# Building a helical binder against a Fido domain-containing protein

The target is a Fido domain-containing protein from Actinomycetes, and the binder is a 70-residue helical miniprotein. The site poses a mixed problem. Greasy side chains on the target's helices sit close to acidic and basic ones, and the neighbouring loops expose polar backbone. A binder has to cover the grease without stranding the charges.

Structures and outcomes here are all computed; nothing was measured, and whether any design really binds is unknown. Each trial is compared with the parent, the best design so far, which is replaced only when a trial improves on it.

Target sequence: MGQALEGGAGPVVGVWRRAPLQALARLHMLAAADQVDDDRLGRPRSDADVGPRLELLADVVTHPTLASAPVVAAVAHGELLTLRPFGCADGVVARAVSRLVTIATGLDPHGLGVPEVIWMRQPAEYHDAARRFAGGTPDGVAGWLLLCCGAMLDGAREALSIAESLSPG

Starting binder sequence: MNLFEKQIKKAGMSPWWQIIMFYLRGGNLSEEEIDEVYEALKEKIKDLPPEEQEYYEKELDEVYEELKKR

A model of the two together, with the target as the first chain:
Amino acid sequence: MGQALEGGAGPVVGVWRRAPLQALARLHMLAAADQVDDDRLGRPRSDADVGPRLELLADVVTHPTLASAPVVAAVAHGELLTLRPFGCADGVVARAVSRLVTIATGLDPHGLGVPEVIWMRQPAEYHDAARRFAGGTPDGVAGWLLLCCGAMLDGAREALSIAESLSPG
Amino acid sequence: MNLFEKQIKKAGMSPWWQIIMFYLRGGNLSEEEIDEVYEALKEKIKDLPPEEQEYYEKELDEVYEELKKR
């Protein structure tokens, strides 16, 4: 999923900006192509709460906001992990959405940050924070936001360090 | 009931998560819509245990004040 975004992120980023639900479908088709039948690829679960929550998320991400870009990315990421709209490959889709938000908002317009590396270093902590976010308590939400924003900062510092080491001295 | 308030009610999410959605979306709502959502969320908070009500009301009021400043 991350490789697909890097290799062809431009078209998906454009779709994300104007039609987030279509972008989610495309991401799922890429992530789950070998896991489910074609008639399920890109199709959210039919459970009653899935449609309304996806519509709410789409509405939030297509309108101007007072929230900072890292907060929007973290909330979209956490909501998709919580909702699990497709029932499979939702983690890959959720992480790709976080990246899409950082690209689309201009926080990381070229997608150079690597917050995924940060999450992979402590996967138990990442999944625990996601579960606490799903519980919907103030502490669980705050913990998730701090973890995601911290990973974006550390991932940006990692990318900057690499770029500096490549500069001629 | 405005469209955003209707979406929040249909989504079935926790009160804190609804406050966050209000913050994220509310910057593009009219002042009347902001007031309507604020009142709806205050009513939902009343269904919580009393000790949680104070905490959630404080956070909701902070979001509301930020939205009204724009």

## The middle of helix 2 and the edge of helix 1

Trial 1 makes one change, W to H at position 17 in helix 2. It is predicted to stabilize the complex strongly, and becomes the parent. The binder's W17 lies against E79 and F133 of the target. H17 leaves E79, rests on F133, A134 and G136, and its side chain hydrogen-bonds to the backbone of F133. A smaller, more polar ring probably suits this mix of grease and exposed backbone better. Nearby, the binder's M21 also picks up V60, V75 and E79.

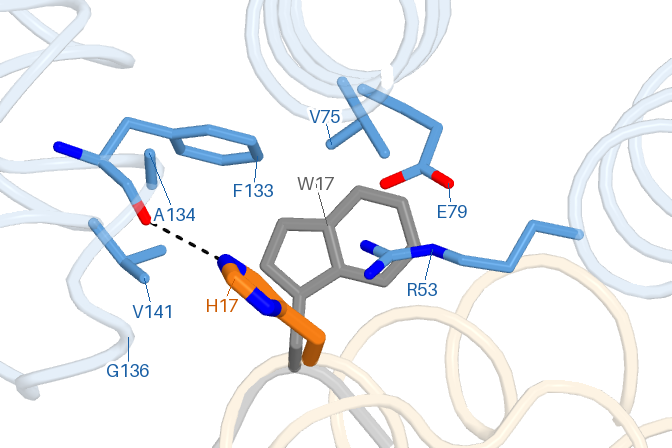
W17H on the binder, with the old side chain gray, the new one orange and target residues including E79, F133 and G136 blue. Only one of the repeated predictions is pictured each time, with dashes for its possible hydrogen bonds; some don't hold up in repeat predictions, and the text doesn't count them.

Trial 2 changes K to L at position 10, in helix 1. This is predicted to destabilize the complex severely, so the parent stays. K10 rests on the target's P52. With L10 the model gives no trustworthy placement, so there are no new contacts to read. Leucine loses lysine's positive charge, but the contact with a proline doesn't explain so large a drop.

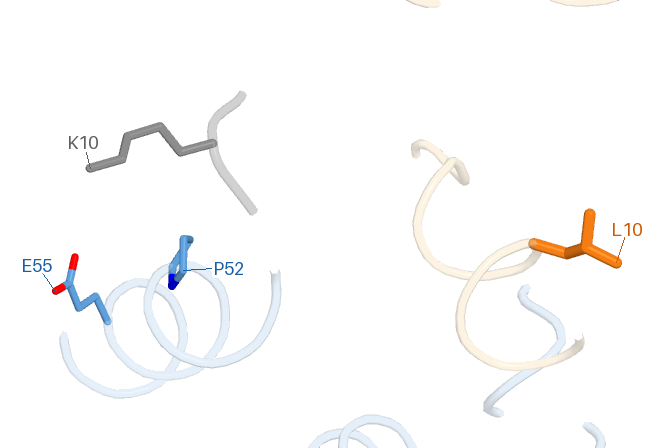
K10L, laid onto the earlier design's pose, near target residues P52 and E55.

Trial 3 changes L to F at position 24, in helix 2. The complex is predicted to be strongly destabilized, and the parent is kept. L24 nestles among the target's V60, A67 and V75, while its backbone hydrogen-bonds to T65. F24 keeps all of that and adds V71 and V72, yet the binder's M21 loses V75 and E79. The larger aromatic ring may simply be too bulky for this pocket, so more contacts don't mean a better fit.

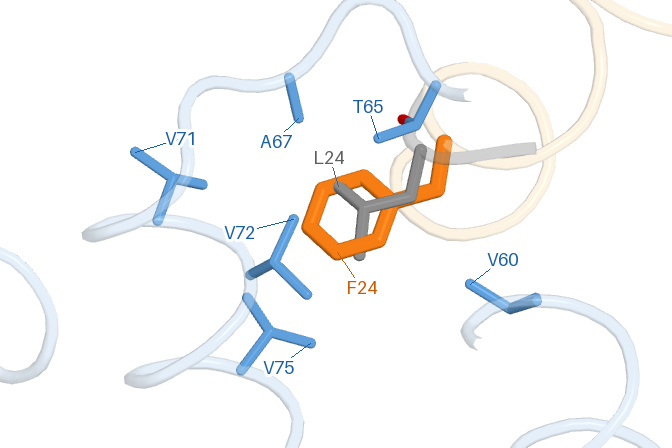
L24F among target residues V60, T65, A67, V71, V72 and V75.

## The turn between helices 1 and 2

Trial 4 changes G to N at position 12, in the loop after helix 1. It is predicted to stabilize the complex, and the design is carried forward. G12 has no lasting contact with the target, whereas N12 hydrogen-bonds to the target's D49. A polar, uncharged side chain is a plausible partner for an acidic one.

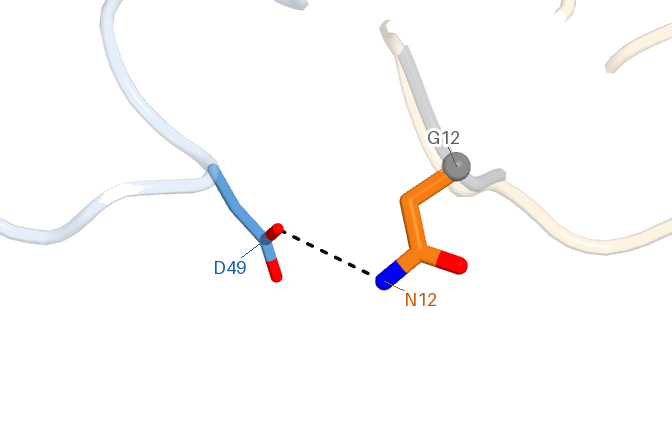
G12N beside target residue D49.

Trial 5 tries N to D at the same position. The predicted effect is close to neutral, so the parent stays. D12 gives up the link to the target's D49, as might be expected between two negative charges. Its own backbone hydrogen-bonds to R53 instead, which may offset the loss.

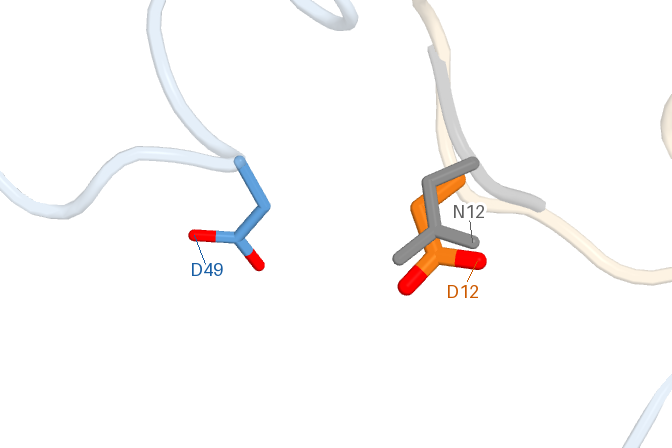
N12D beside target residue D49.

## Position 11 and its surroundings

Trial 6 combines A to E at position 11, N to Q at position 28 and R to A at position 70. Together they are predicted to destabilize the complex severely, and the parent holds. In the parent, A11 touches the target's R53 and L56, N28 lies on H63 and P64, and R70 reaches L66. The trio has no reliable predicted placement, so the damage can't be assigned to any one change.

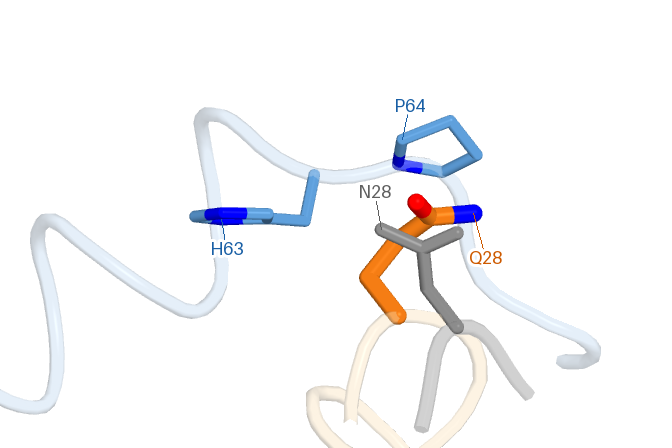
N28Q near target residues H63 and P64.

Trial 7 isolates position 11 with A to L. It too is predicted to be strongly destabilizing, and is not carried forward. L11 still covers the target's R53 and L56 and adds P52. Around it, though, the binder's Q7 swaps D59 for a hydrogen bond to E55, W16 leaves G136 and M21 leaves L56. Leucine is much larger than alanine, and probably crowds a close-fitting spot.

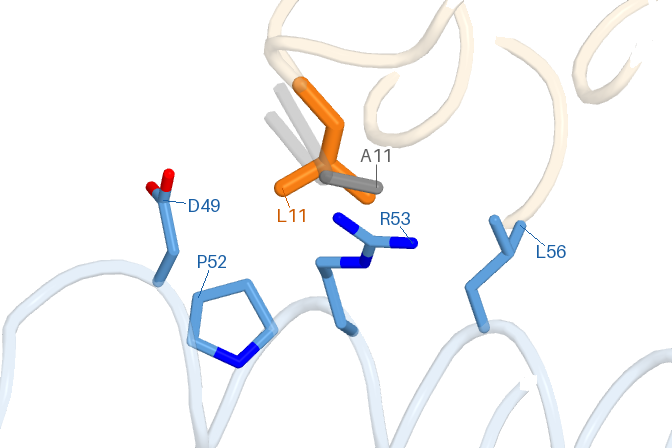
A11L against target residues D49, P52, R53 and L56.

Trial 8 changes R to K at position 25, in helix 2. A severe loss of stability is predicted, and the parent remains. R25 does several jobs: a salt bridge to the target's D59, a hydrogen bond to H63, and packing over D59, V60 and H63. K25 keeps only the salt bridge. Positive charge alone seems insufficient; arginine's larger, multiply bonding head group likely matters.

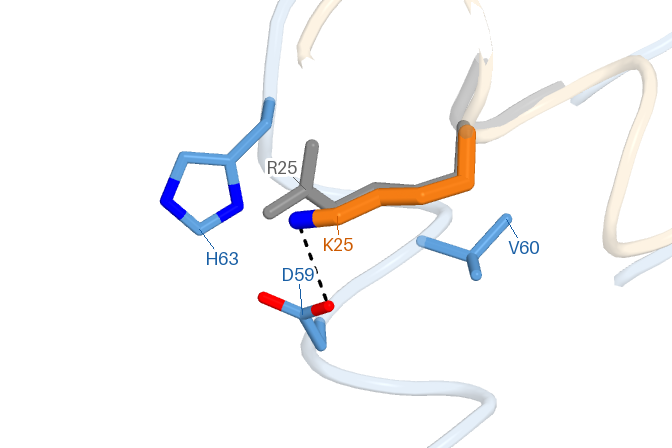
R25K near target residues D59, V60 and H63.

## The ends: helix 1 and helix 4

Trial 9 joins F to Y at position 4, Q to M at position 7 and N back to G at position 12. The set is predicted to destabilize the complex strongly, leaving the parent in place. F4 sits on the target's L56, but Y4 holds no steady contact. M7 trades D59 for E55 and L56, and G12 loses the hydrogen bond to D49. Tyrosine's added hydroxyl may suit a greasy neighbour less well, but the three effects can't be separated.

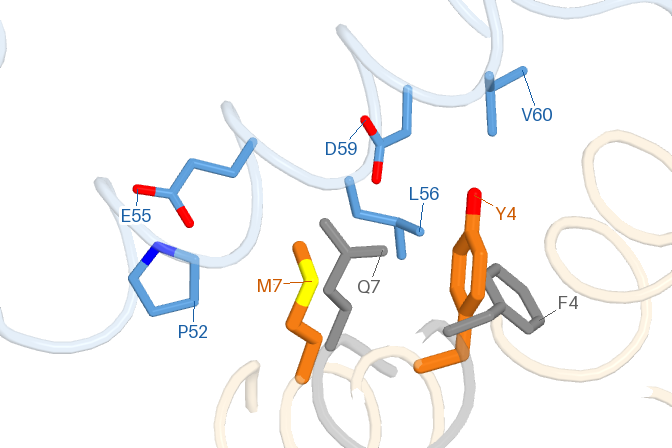
Q7M and F4Y near target residues P52, E55, L56, D59 and V60.

Trial 10 changes K to R at position 10, Y to H at position 55 and Y to W at position 56. The combination is predicted to be severely destabilizing, and the parent stands. K10 only grazes the target's P52, while Y55 and Y56 in helix 4 both lean on P138. No dependable placement emerges for the new version, so the contacts can't say which change is at fault.

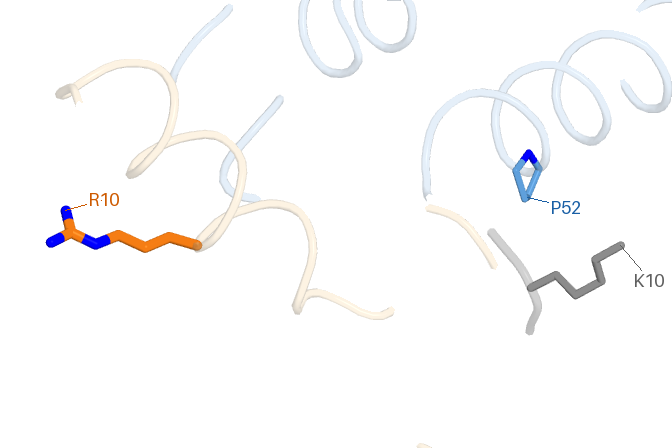
K10R, laid onto the earlier design's pose, near target residue P52.

## The two loops flanking helix 2

Trial 11 changes M to L at position 13, G to A at position 27 and N to S at position 28. As a set they are predicted to stabilize the complex, and all three go forward. L13 covers the target's R53 and L56 just as M13 did. A27 settles on T65 and L66, where G27 made only slight contact with L66. S28 keeps H63 but drops P64. Alanine's extra methyl may help, though nothing here isolates it from the other two.

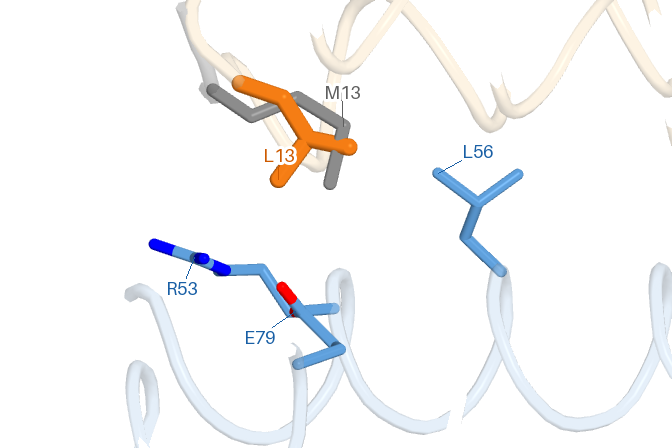
M13L near target residues R53, L56 and E79.

Trial 12 changes L to Q at position 13. It is predicted to destabilize the complex severely, and the parent is retained. L13 lies on the target's R53 and L56; with Q13 the model finds no convincing placement. A polar amide is probably a poor replacement for a greasy side chain beside L56.

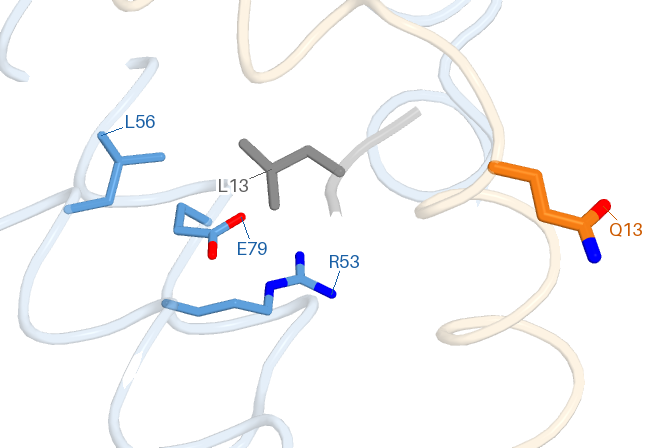
L13Q, laid onto the earlier design's pose, near target residues R53, L56 and E79.

Trial 13 brings together L to V at position 24, R to D at position 25 and S to E at position 28. A severe destabilization is predicted, and the parent is unchanged. The placement is again unreliable. The change at position 25 puts a negative charge where R25 had paired with the target's D59, a likely source of repulsion, but the other two changes may contribute.

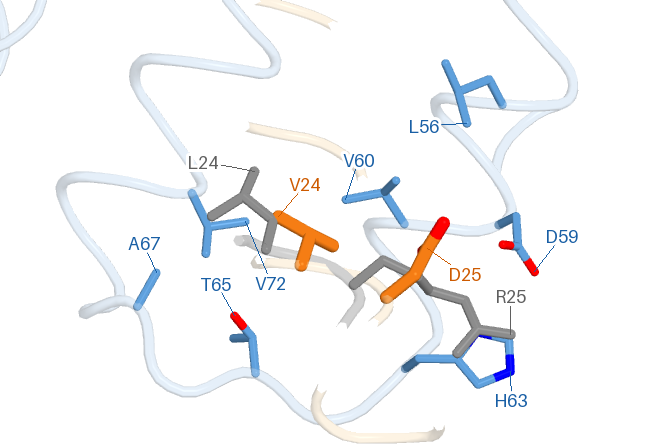
L24V and R25D, laid onto the earlier design's pose, near target residues including D59, V60, H63 and V72.

## Back along helices 1 and 2

Trial 14 combines A to L at position 11, Q to L at position 18 and M to F at position 21. Together they are predicted to destabilize the complex, less drastically than the trial before, and the parent stays. L11 again adds the target's P52, and F21 adds L56 and E79 to the V60 and V75 that M21 already covers. L18, like Q18, has no steady contact. Meanwhile Q7 leaves D59 and L13 leaves L56. The bulk at position 11 is a plausible culprit, but the set doesn't prove it.

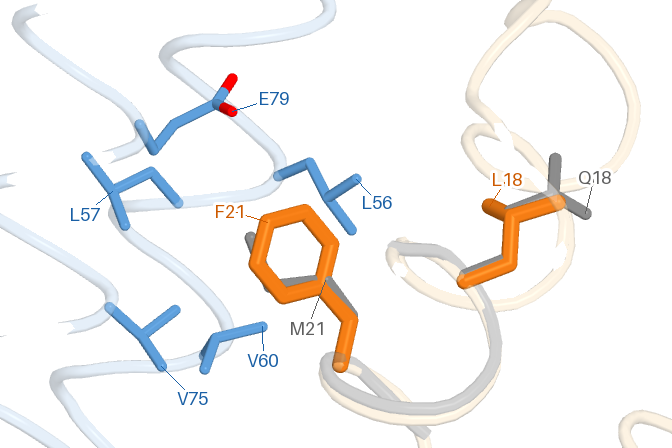
M21F and Q18L near target residues L56, L57, V60, V75 and E79.

Trial 15 changes Q to H at position 7, in helix 1. The predicted stability barely moves, and the parent is kept. Q7 rests on the target's D59; H7 stays there, adds a hydrogen bond to it and also touches L56. Both side chains are polar, which may be why either is tolerated beside an acid. The extra contacts bring no clear predicted gain.

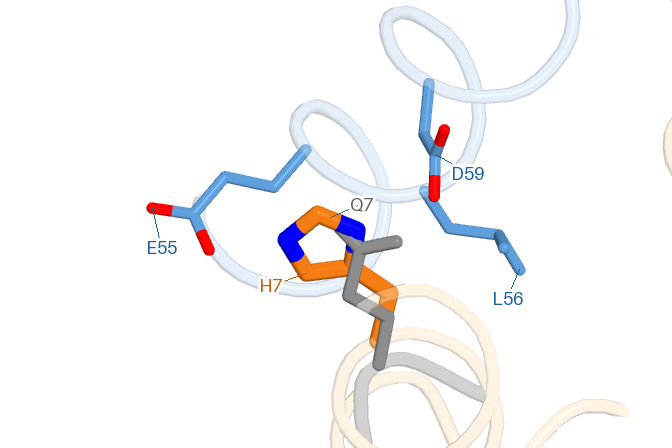
Q7H near target residues E55, L56 and D59.

Trial 16 pairs A to L at position 11 with E to Q at position 66 and L to F at position 67, both in helix 4. The complex is predicted to be strongly destabilized, and the parent remains. L11 once more gains the target's P52. On L66, Q66 loosens its hold while F67 tightens its own. Elsewhere, Q7 leaves D59, L13 leaves L56 and A27 leaves T65. The helix 4 changes can't be judged separately.

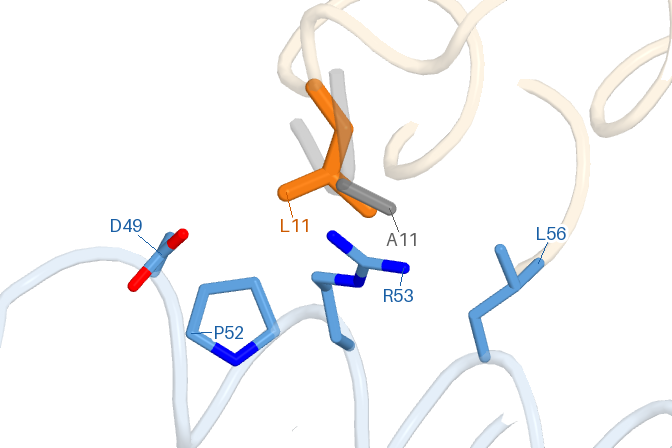
A11L against target residues D49, P52, R53 and L56.

Trial 17 goes the other way at position 11, A to G. This is predicted to destabilize the complex, so the parent stays. A11's packing on the target's R53 and L56 gives way to faint touches on D49, P52 and R53, while M21 loses V60. Without alanine's methyl group, the binder likely has too little to fill the spot.

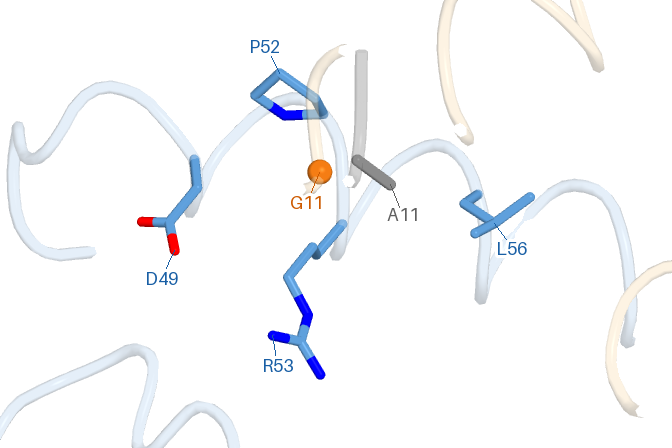
A11G against target residues D49, P52, R53 and L56.

Trial 18 changes Y to H at position 23, in helix 2. It is predicted to make little difference, and is not adopted. Y23 covers the target's L66 and A67, whereas H23 merely brushes T65. Two new contacts may compensate: I20 reaches V141, and the side chain of S28 hydrogen-bonds to the backbone of P64.

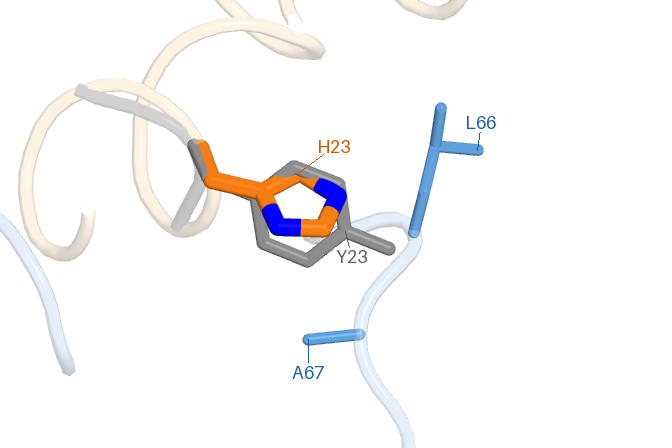
Y23H near target residues L66 and A67.

Trial 19 changes L to I at position 13. The predicted effect is again nearly neutral, and the parent stands. I13 keeps the target's R53 but gives up L56. The two side chains are equally greasy and alike in size, which fits the small effect.

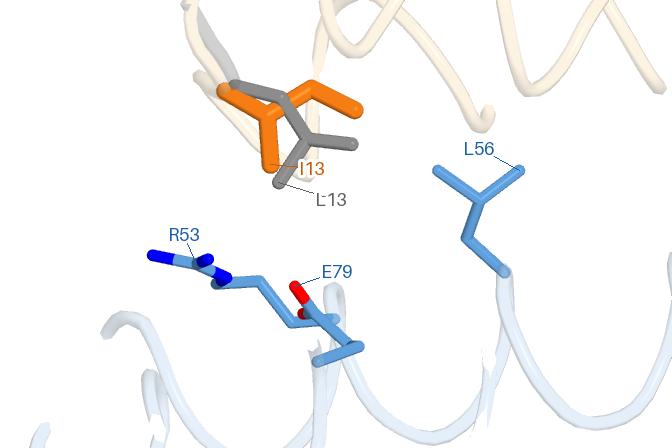
L13I near target residues R53, L56 and E79.

The overall best is therefore the design from trial 11, with H17, N12, L13, A27 and S28. It is predicted to be far more stable in complex than the starting design.

Final binder sequence: MNLFEKQIKKANLSPWHQIIMFYLRGASLSEEEIDEVYEALKEKIKDLPPEEQEYYEKELDEVYEELKKR

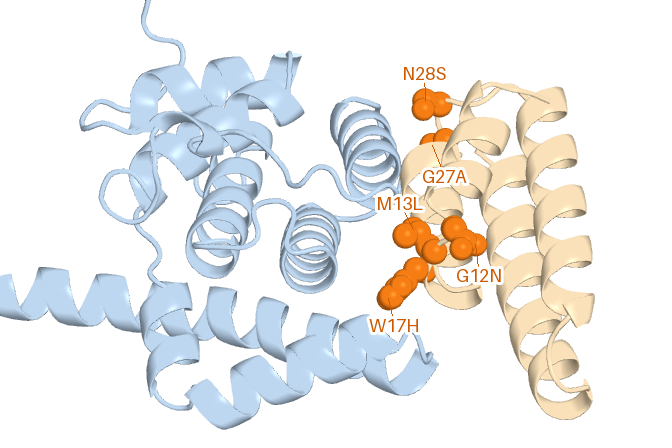
The whole final complex, with the target pale blue, the binder pale orange and the side chains that differ from the start shown as orange spheres.

## What this target wants from a binder

The predictions favor a snug helix 2. Position 24 wants leucine among the target's V60 and V75: phenylalanine alone is predicted to hurt, and valine fails in a set that leaves its own part unclear. Position 25 wants arginine, to pair with D59 and also engage H63; lysine is not enough. Position 17 favors histidine over tryptophan, beside F133 and its backbone.

On helix 1, position 11 wants alanine. Glycine and leucine each do worse alone, which suggests a narrow size limit. Position 10 favors lysine over leucine, for reasons the contacts don't show. Position 7 accepts glutamine or histidine near D59.

In the first loop, position 13 wants a greasy side chain near R53 and L56. Leucine and isoleucine score alike, while glutamine is best avoided. Position 12 favors asparagine over glycine, with aspartate about equal, but N12's link to D49 is not among the steady contacts of the final model, so its role there is uncertain.

Some lessons stay tentative. Alanine at 27 and serine at 28 arrive together with leucine at 13, so their separate value is unknown. The aromatic residues at 4, 55 and 56 touch the target, but were changed only in losing sets. Keeping them is the cautious choice.